Designing a nanobody against a DUF1127 domain-containing protein from Rhodobacterales

This site poses a problem of mixed chemistry. It is largely helical, with aliphatic side chains lying close to acidic ones. Covering nonpolar surface generally favors association, whereas taking water away from a carboxylate is costly unless a polar partner replaces it. A binder has to reconcile the two.

The target sequence is: MAFTVSTPSIFRPTFADILRAKFDDVKTAIAQRRTYKATFNELAVLSNRELADLGIFRCDIKRIALEAAYGA

The starting nanobody, a VHH of 116 residues, is: QVQLVESGGGLVRTGGSLRLSCAASGSFSGKSRRKWYRQAPGLQREWIATILRTGLTFYASSVEGRFTGSRENEETVYLYLNNLEPEDTAVYYCEVRDASGSNSYWGQGTQVTVSS

Backbone model:
């Protein structure tokens, strides 16, 4: 006759762990917004010929900047 | 003034790889996108890649999938050349524009030679 005893480890996030996760979320959001603005502004100052050389239209700039910042 | 130095060229066999670098210094360094061009003997200069300040990179169709651009920092970008073919033989140039977009700065270029 054999029995098995299993003692599960219980991991509970501490208050500090929860606070750190929320702070990291804010840091990520700030960095994403900076990436969006930098990408958008850099593409927006290009001439239409320069955009065509990159294979994009001016109407694509917002989508590309959003993807660079949030969709990757 | 902006100063540009391209390096990393050389002689490789078909199928080989090289890493080119473009280092800029001066008051405009890191403020502008970097463009890579190449010029084979007797041909017009051909655009091959643009690396934005943010690191986002665009490629000409002739090199897409084989060449990879990356930004190390505000001063230095790389162009990785993979699966090289004899048609890739050229002098490779890097260009930066100042913040106004009015002036372009170029280096001396770096020679890439691909033997069959």
């Amino acid at each position: 006759m054999a029995f098995t005893v299993s003692t599960p480890s219980i991991f509970r996030p501490t208050f500090a762990d929860i606070l750190r996760a929320k702070f990291d979320d804010v840091k990520t959001a700030i960095a994403q917004r900076r990436t969006y603005k930098a990408t958008f502004n850099e593409l927006a100052v290009l001439s239409n010929r320069e955009l065509a050389d990159l294979g994009i239209f001016r109407c694509d700039i917002k989508r590309i900047a959003l993807e660079a910042a949030y969709g990757a | 003034q902006v100063q540009l130095v391209e390096s990393g060229g050389g002689l490789v066999r078909t199928g080989g790889s090289l890493r080119l670098s473009c280092a800029a210094s001066g008051s405009f360094s890191g403020k502008s996108r970097r463009k890579w061009y190449r010029q084979a003997p007797g041909l017009q200069r051909e655009w091959i890649a643009t690396i934005l300040r943010t690191g986002l990179t665009f490629y000409a169709s002739s090199v897409e999938g084989r060449f990879t651009g990356s930004r190390e920092n505000e001063e230095t970008v790389y162009l990785y050349l993979n699966n090289l073919e004899p048609e890739d033989t050229a002098v490779y140039y890097c260009e930066v524009r100042d913040a106004s977009g009015s002036n372009s700065y170029w280096g001396q270029g770096t020679q890439v030679t691909v033997s069959s």

Numbering runs sequentially along each chain and follows no antibody scheme. All structures and binding outcomes here come from computation, not experiment. Each mutant is made from, and compared with, the best design so far, called the working design. The starting nanobody fills that role first, although it cannot be placed on the target with confidence.

The first mutant carries Phe58→Val in CDR2, where no contacts can yet be assigned. Predicted binding is reduced, and the swap is dropped. The mutant has no reliable pose either, so contacts cannot explain the loss of the aromatic ring's contribution.

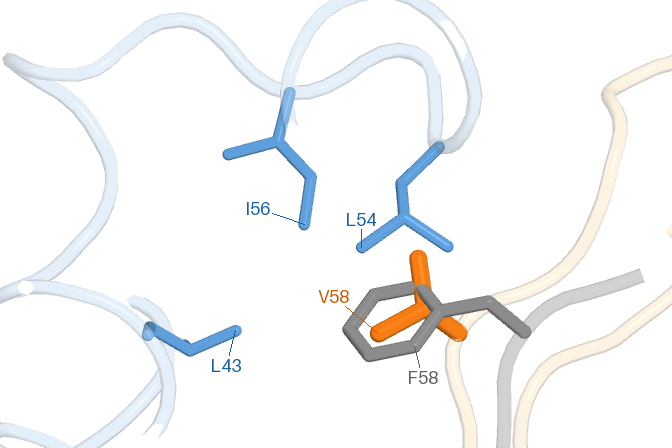
Phe58→Val near target Leu43, Leu54 and Ile56, with the old side chain gray, the new one orange and target residues blue. Each close-up shows one of several predicted models, with close polar atoms joined by dashes; the text counts only contacts that most of the models share.

Thr54→Ala changes another CDR2 residue with no assignable contacts. Predicted binding is improved, and this becomes the working design. A credible pose now appears, with Ala54 resting against target Ala38 and Thr39 and its backbone hydrogen bonding to target Glu42. The small methyl group probably lets the loop approach the helix more closely than branched threonine does.

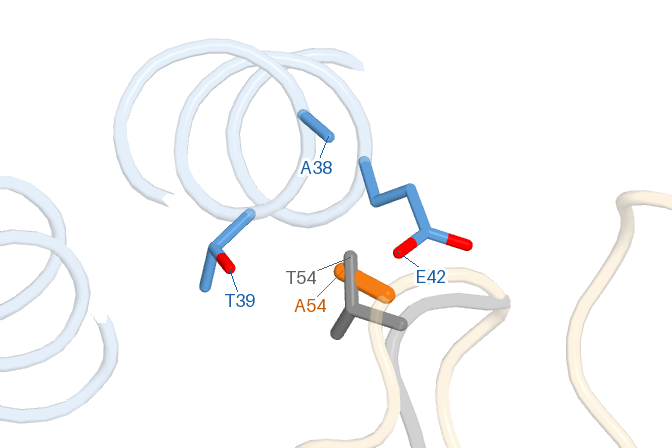
Thr54→Ala beside target Ala38, Thr39 and Glu42.

Arg53→Thr/Phe58→Tyr alters two CDR2 residues. Arg53 lies against target Glu42 and hydrogen bonds to it through the backbone, while Phe58 covers target Leu43, Leu54 and Ile56. The pair sharply reduces predicted binding and is discarded. The pose becomes uncertain. A hydroxyl on that nonpolar patch could be costly, as could losing arginine beside an acid, but the effects cannot be separated.

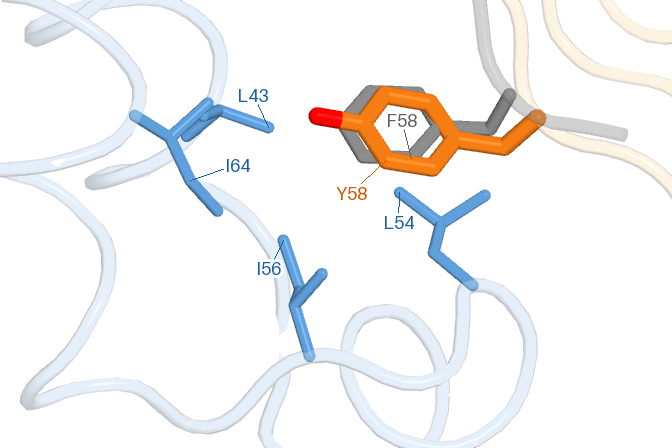
Phe58→Tyr with target Leu43, Leu54, Ile56 and Ile64.

Phe28→Ile/Thr57→Val pairs a CDR1 swap with one in CDR2, at residues that make no lasting contact with the target. With both in place predicted binding is improved, and both are carried forward. The new side chains also stay off the target, so contacts do not explain the gain, and neither swap can be credited alone.

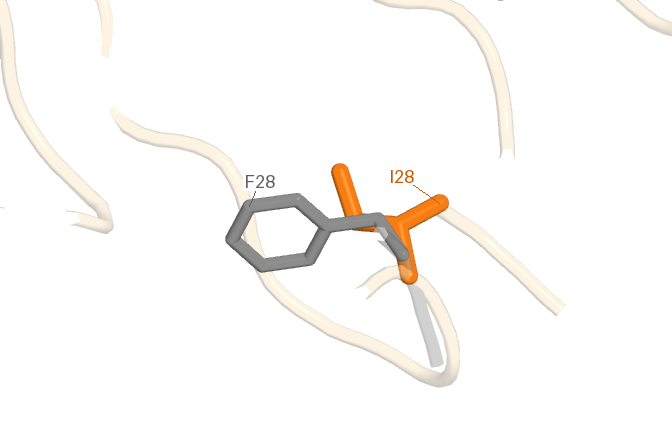
Phe28→Ile, with no target residue near enough to draw.

Phe58→Met replaces the ring lying across target Leu43, Leu54 and Ile56. Predicted binding is greatly reduced, so phenylalanine stays. Methionine reaches target Leu54 and Ile56 but misses Leu43, and added packing of binder Arg53 on target Glu42 does not compensate. This patch seems to need the breadth and rigidity of a ring as well as nonpolar character.

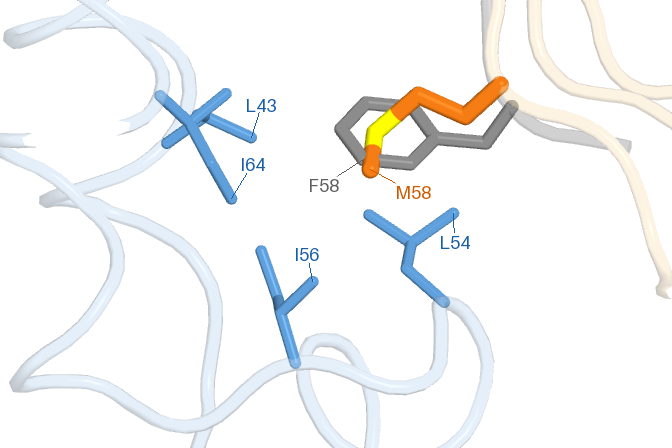
Phe58→Met against target Leu43, Leu54, Ile56 and Ile64.

Lys31→Met removes a CDR1 charge that has no steady partner on the target. The result is improved predicted binding, and the working design takes the swap. Met31 finds no partner either, but binder Arg53 gains packing against target Glu42. The benefit may be indirect, through a small adjustment of the loops.

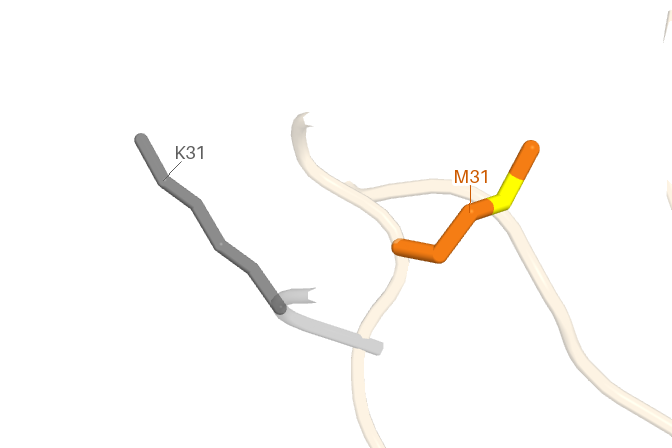
Lys31→Met, with the old binder laid onto the new pose and no target residue in drawing range.

Ala54→Asn puts an amide where alanine meets target Ala38 and Thr39 and makes its backbone bond to Glu42. Predicted binding is reduced by a wide margin, and alanine is retained. The mutant cannot be placed reliably. Asparagine, like the original threonine, is larger and more polar than alanine and probably fits poorly so near the helix.

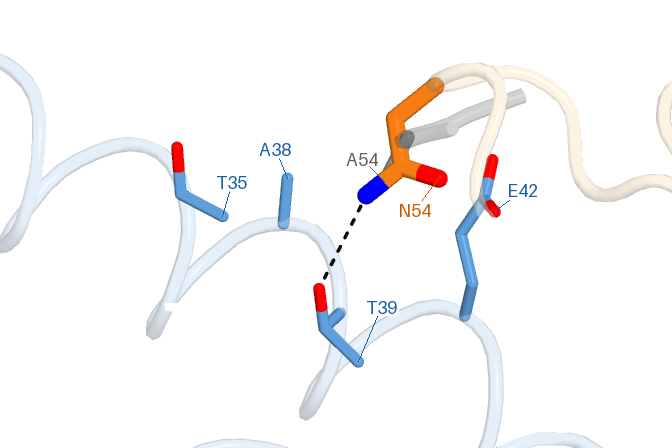
Ala54→Asn near target Thr35, Ala38, Thr39 and Glu42.

Arg97→Val/Asn103→Leu makes two CDR3 positions nonpolar, neither of them in sustained contact with the target. Together they improve predicted binding and join the working design. Both remain outside the interface, while binder Ser32 gains a hydrogen bond to target Glu42 and binder Arg53 loses its packing there. A subtle repositioning may be responsible, though the share of each swap is unknown.

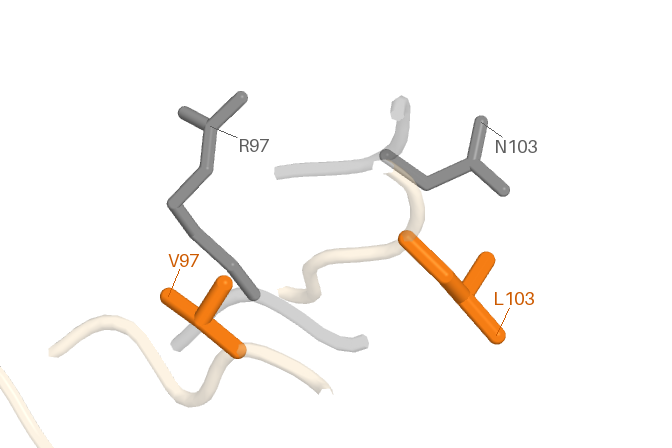
Arg97→Val/Asn103→Leu, with no target residue close enough to show.

Ala54→Thr restores the starting residue at the position touching target Ala38, Thr39 and Glu42. Predicted binding is much reduced, and the reversion is rejected. Threonine keeps only the Ala38 contact, losing Thr39 and the backbone bond. Binder Arg33 now touches target Leu46, and binder Phe58 touches target Ile64, suggesting that the extra bulk shifts the nanobody into a less favorable position.

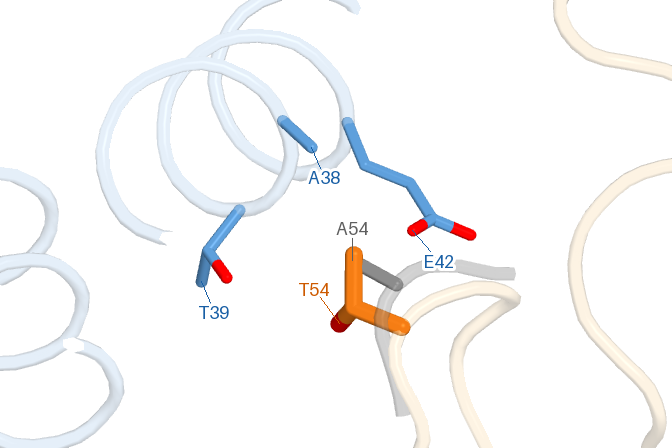
Ala54→Thr facing target Ala38, Thr39 and Glu42.

Leu52→Val shortens a CDR2 side chain that sits against target Glu42 and Leu43. A large reduction in predicted binding follows, and leucine stays. No dependable pose remains. Valine is nonpolar too, but it branches nearer the backbone and probably cannot fill the same space.

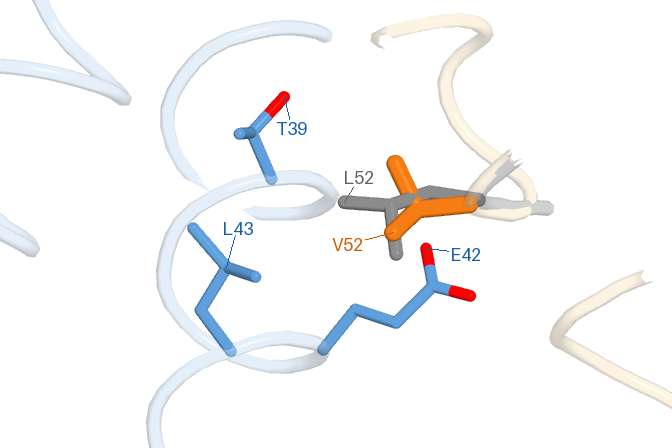
Leu52→Val beside target Thr39, Glu42 and Leu43.

Thr50→Lys changes the CDR2 residue that leans on target Leu54. This swap reduces predicted binding severely and is set aside. The model no longer settles on a pose. Although the site has acids, this position faces a leucine, where a long, charged side chain is likely to be crowded and poorly solvated.

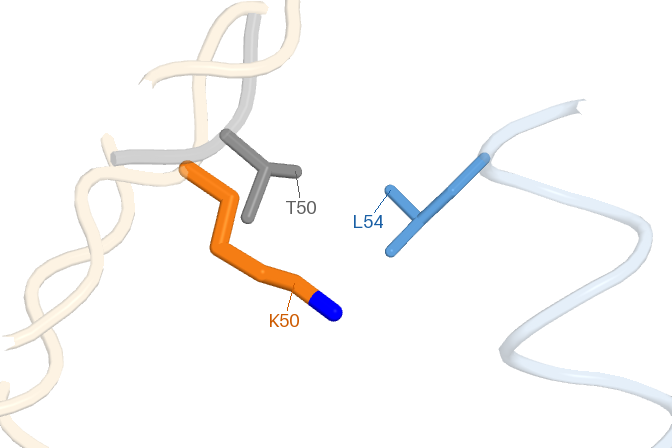
Thr50→Lys next to target Leu54.

Leu52→Met offers a similarly sized, unbranched side chain in place of the one touching target Glu42 and Leu43. Predicted binding is strongly reduced, leaving the working design as it is. Methionine keeps both contacts, but binder Ala54 loses its hold on target Thr39. Leucine's particular shape may help seat the neighboring part of the loop.

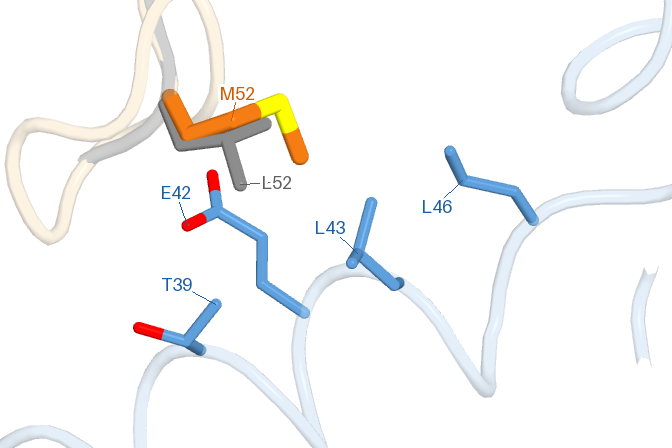
Leu52→Met among target Thr39, Glu42, Leu43 and Leu46.

Arg53→Glu reverses the charge of a residue whose backbone hydrogen bonds to target Glu42. Predicted binding is reduced, and arginine is kept. The backbone bond survives, but the new carboxylate sits close to that of Glu42. Repulsion is the likely cost, so the side chain can matter even where the main chain makes the bond.

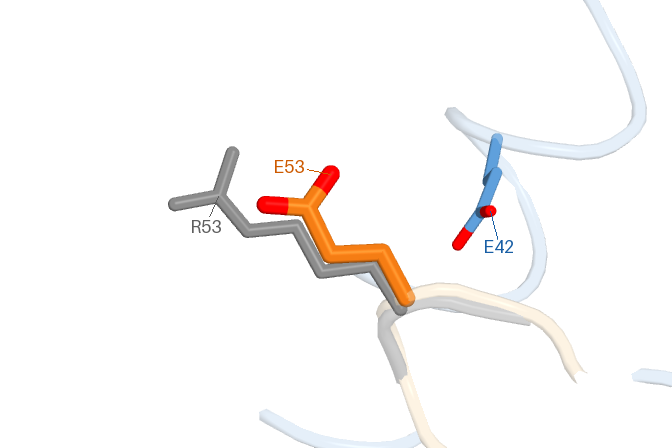
Arg53→Glu alongside target Glu42.

Leu52→Gly/Phe58→Leu trims both the leucine on target Glu42 and Leu43 and the ring on target Leu43, Leu54 and Ile56. Predicted binding is heavily reduced, and neither swap is adopted. The placement becomes unreliable. Less nonpolar cover around target Leu43 is a plausible cause, but the loss cannot be assigned to either swap.

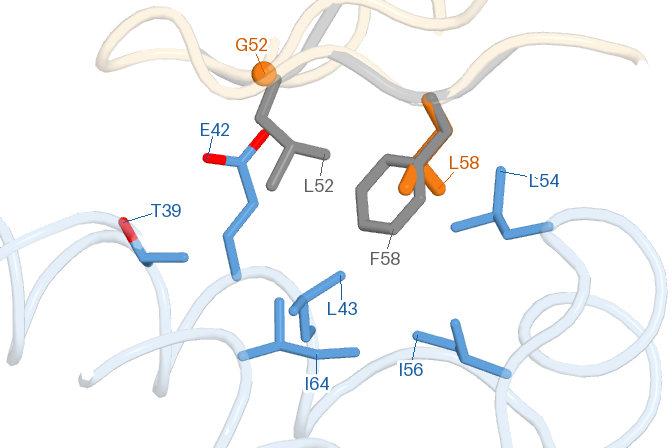
Leu52→Gly/Phe58→Leu laid onto the earlier design's pose, with target Thr39, Glu42, Leu43, Leu54, Ile56 and Ile64.

Leu52→Lys brings a positive charge to the position contacting target Glu42 and Leu43. Here predicted binding is markedly reduced, and the swap is abandoned. There is no convincing pose, and so no evidence of a salt bridge. Taken with valine and methionine, this suggests that a close nonpolar fit matters more here than pairing with the acid.

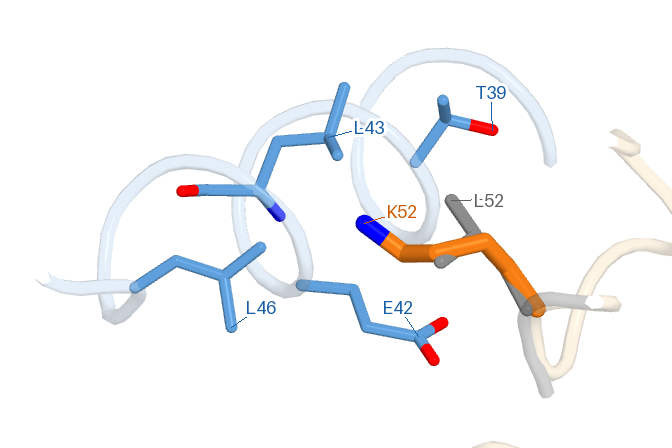
Leu52→Lys laid onto the earlier design's pose, with target Thr39, Glu42, Leu43 and Leu46.

Leu56→Asp makes an acid of the CDR2 residue spanning target Thr39 and Ala68. The mutant shows greatly reduced predicted binding and is not kept. Aspartate touches and hydrogen bonds to Thr39 but loses Ala68, while binder Arg33 picks up target Leu46. The new bond apparently cannot pay for lost nonpolar contact and a partly buried charge.

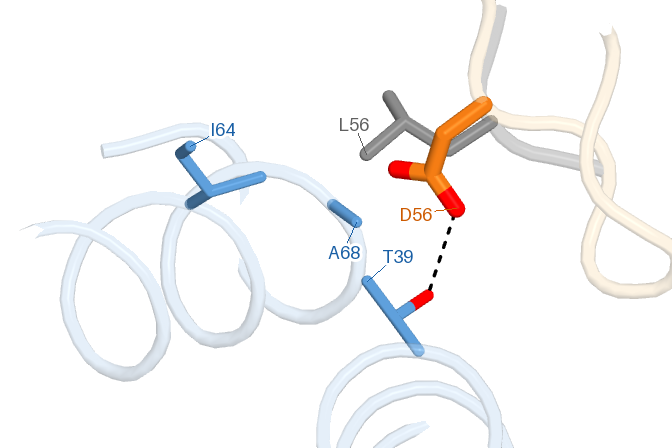
Leu56→Asp near target Thr39, Ile64 and Ala68.

The best design overall is the one completed by the CDR3 pair, and it carries Phe28→Ile/Lys31→Met/Thr54→Ala/Thr57→Val/Arg97→Val/Asn103→Leu. Its predicted binding is much improved over the start, and its modelled interface is confident.

Its sequence is: QVQLVESGGGLVRTGGSLRLSCAASGSISGMSRRKWYRQAPGLQREWIATILRAGLVFYASSVEGRFTGSRENEETVYLYLNNLEPEDTAVYYCEVVDASGSLSYWGQGTQVTVSS

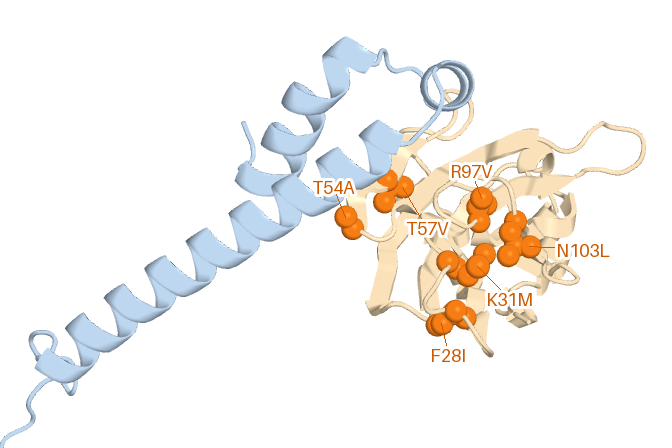
The final complex, with the target pale blue, the binder pale orange and side chains that differ from the start as orange spheres.

The predictions favor a closely fitted, mostly nonpolar CDR2. They call for a ring at binder position 58, with phenylalanine covering target Leu43, Leu54 and Ile56. They prefer leucine at binder position 52, against target Glu42 and Leu43, and at position 56, across target Thr39 and Ala68. Binder position 54 does best with small alanine, close to target Ala38 and Thr39. Compact Thr50 and framework Trp47 of the binder complete the cover on target Leu54.

Polar contacts center on target Glu42, which hydrogen bonds to binder Ser32 and the backbones of binder Arg53 and Ala54, while binder Arg33 forms a salt bridge with target Glu50. Ser32, Arg33 and Trp47 are never varied, so their importance is inferred from the pose alone. The same models argue against charge at binder positions 50, 52 and 56, an acid at 53, extra bulk at 54, and treating nonpolar residues as interchangeable at 52 or 58. They also favor the retained swaps outside the interface, for reasons that direct contacts leave unexplained.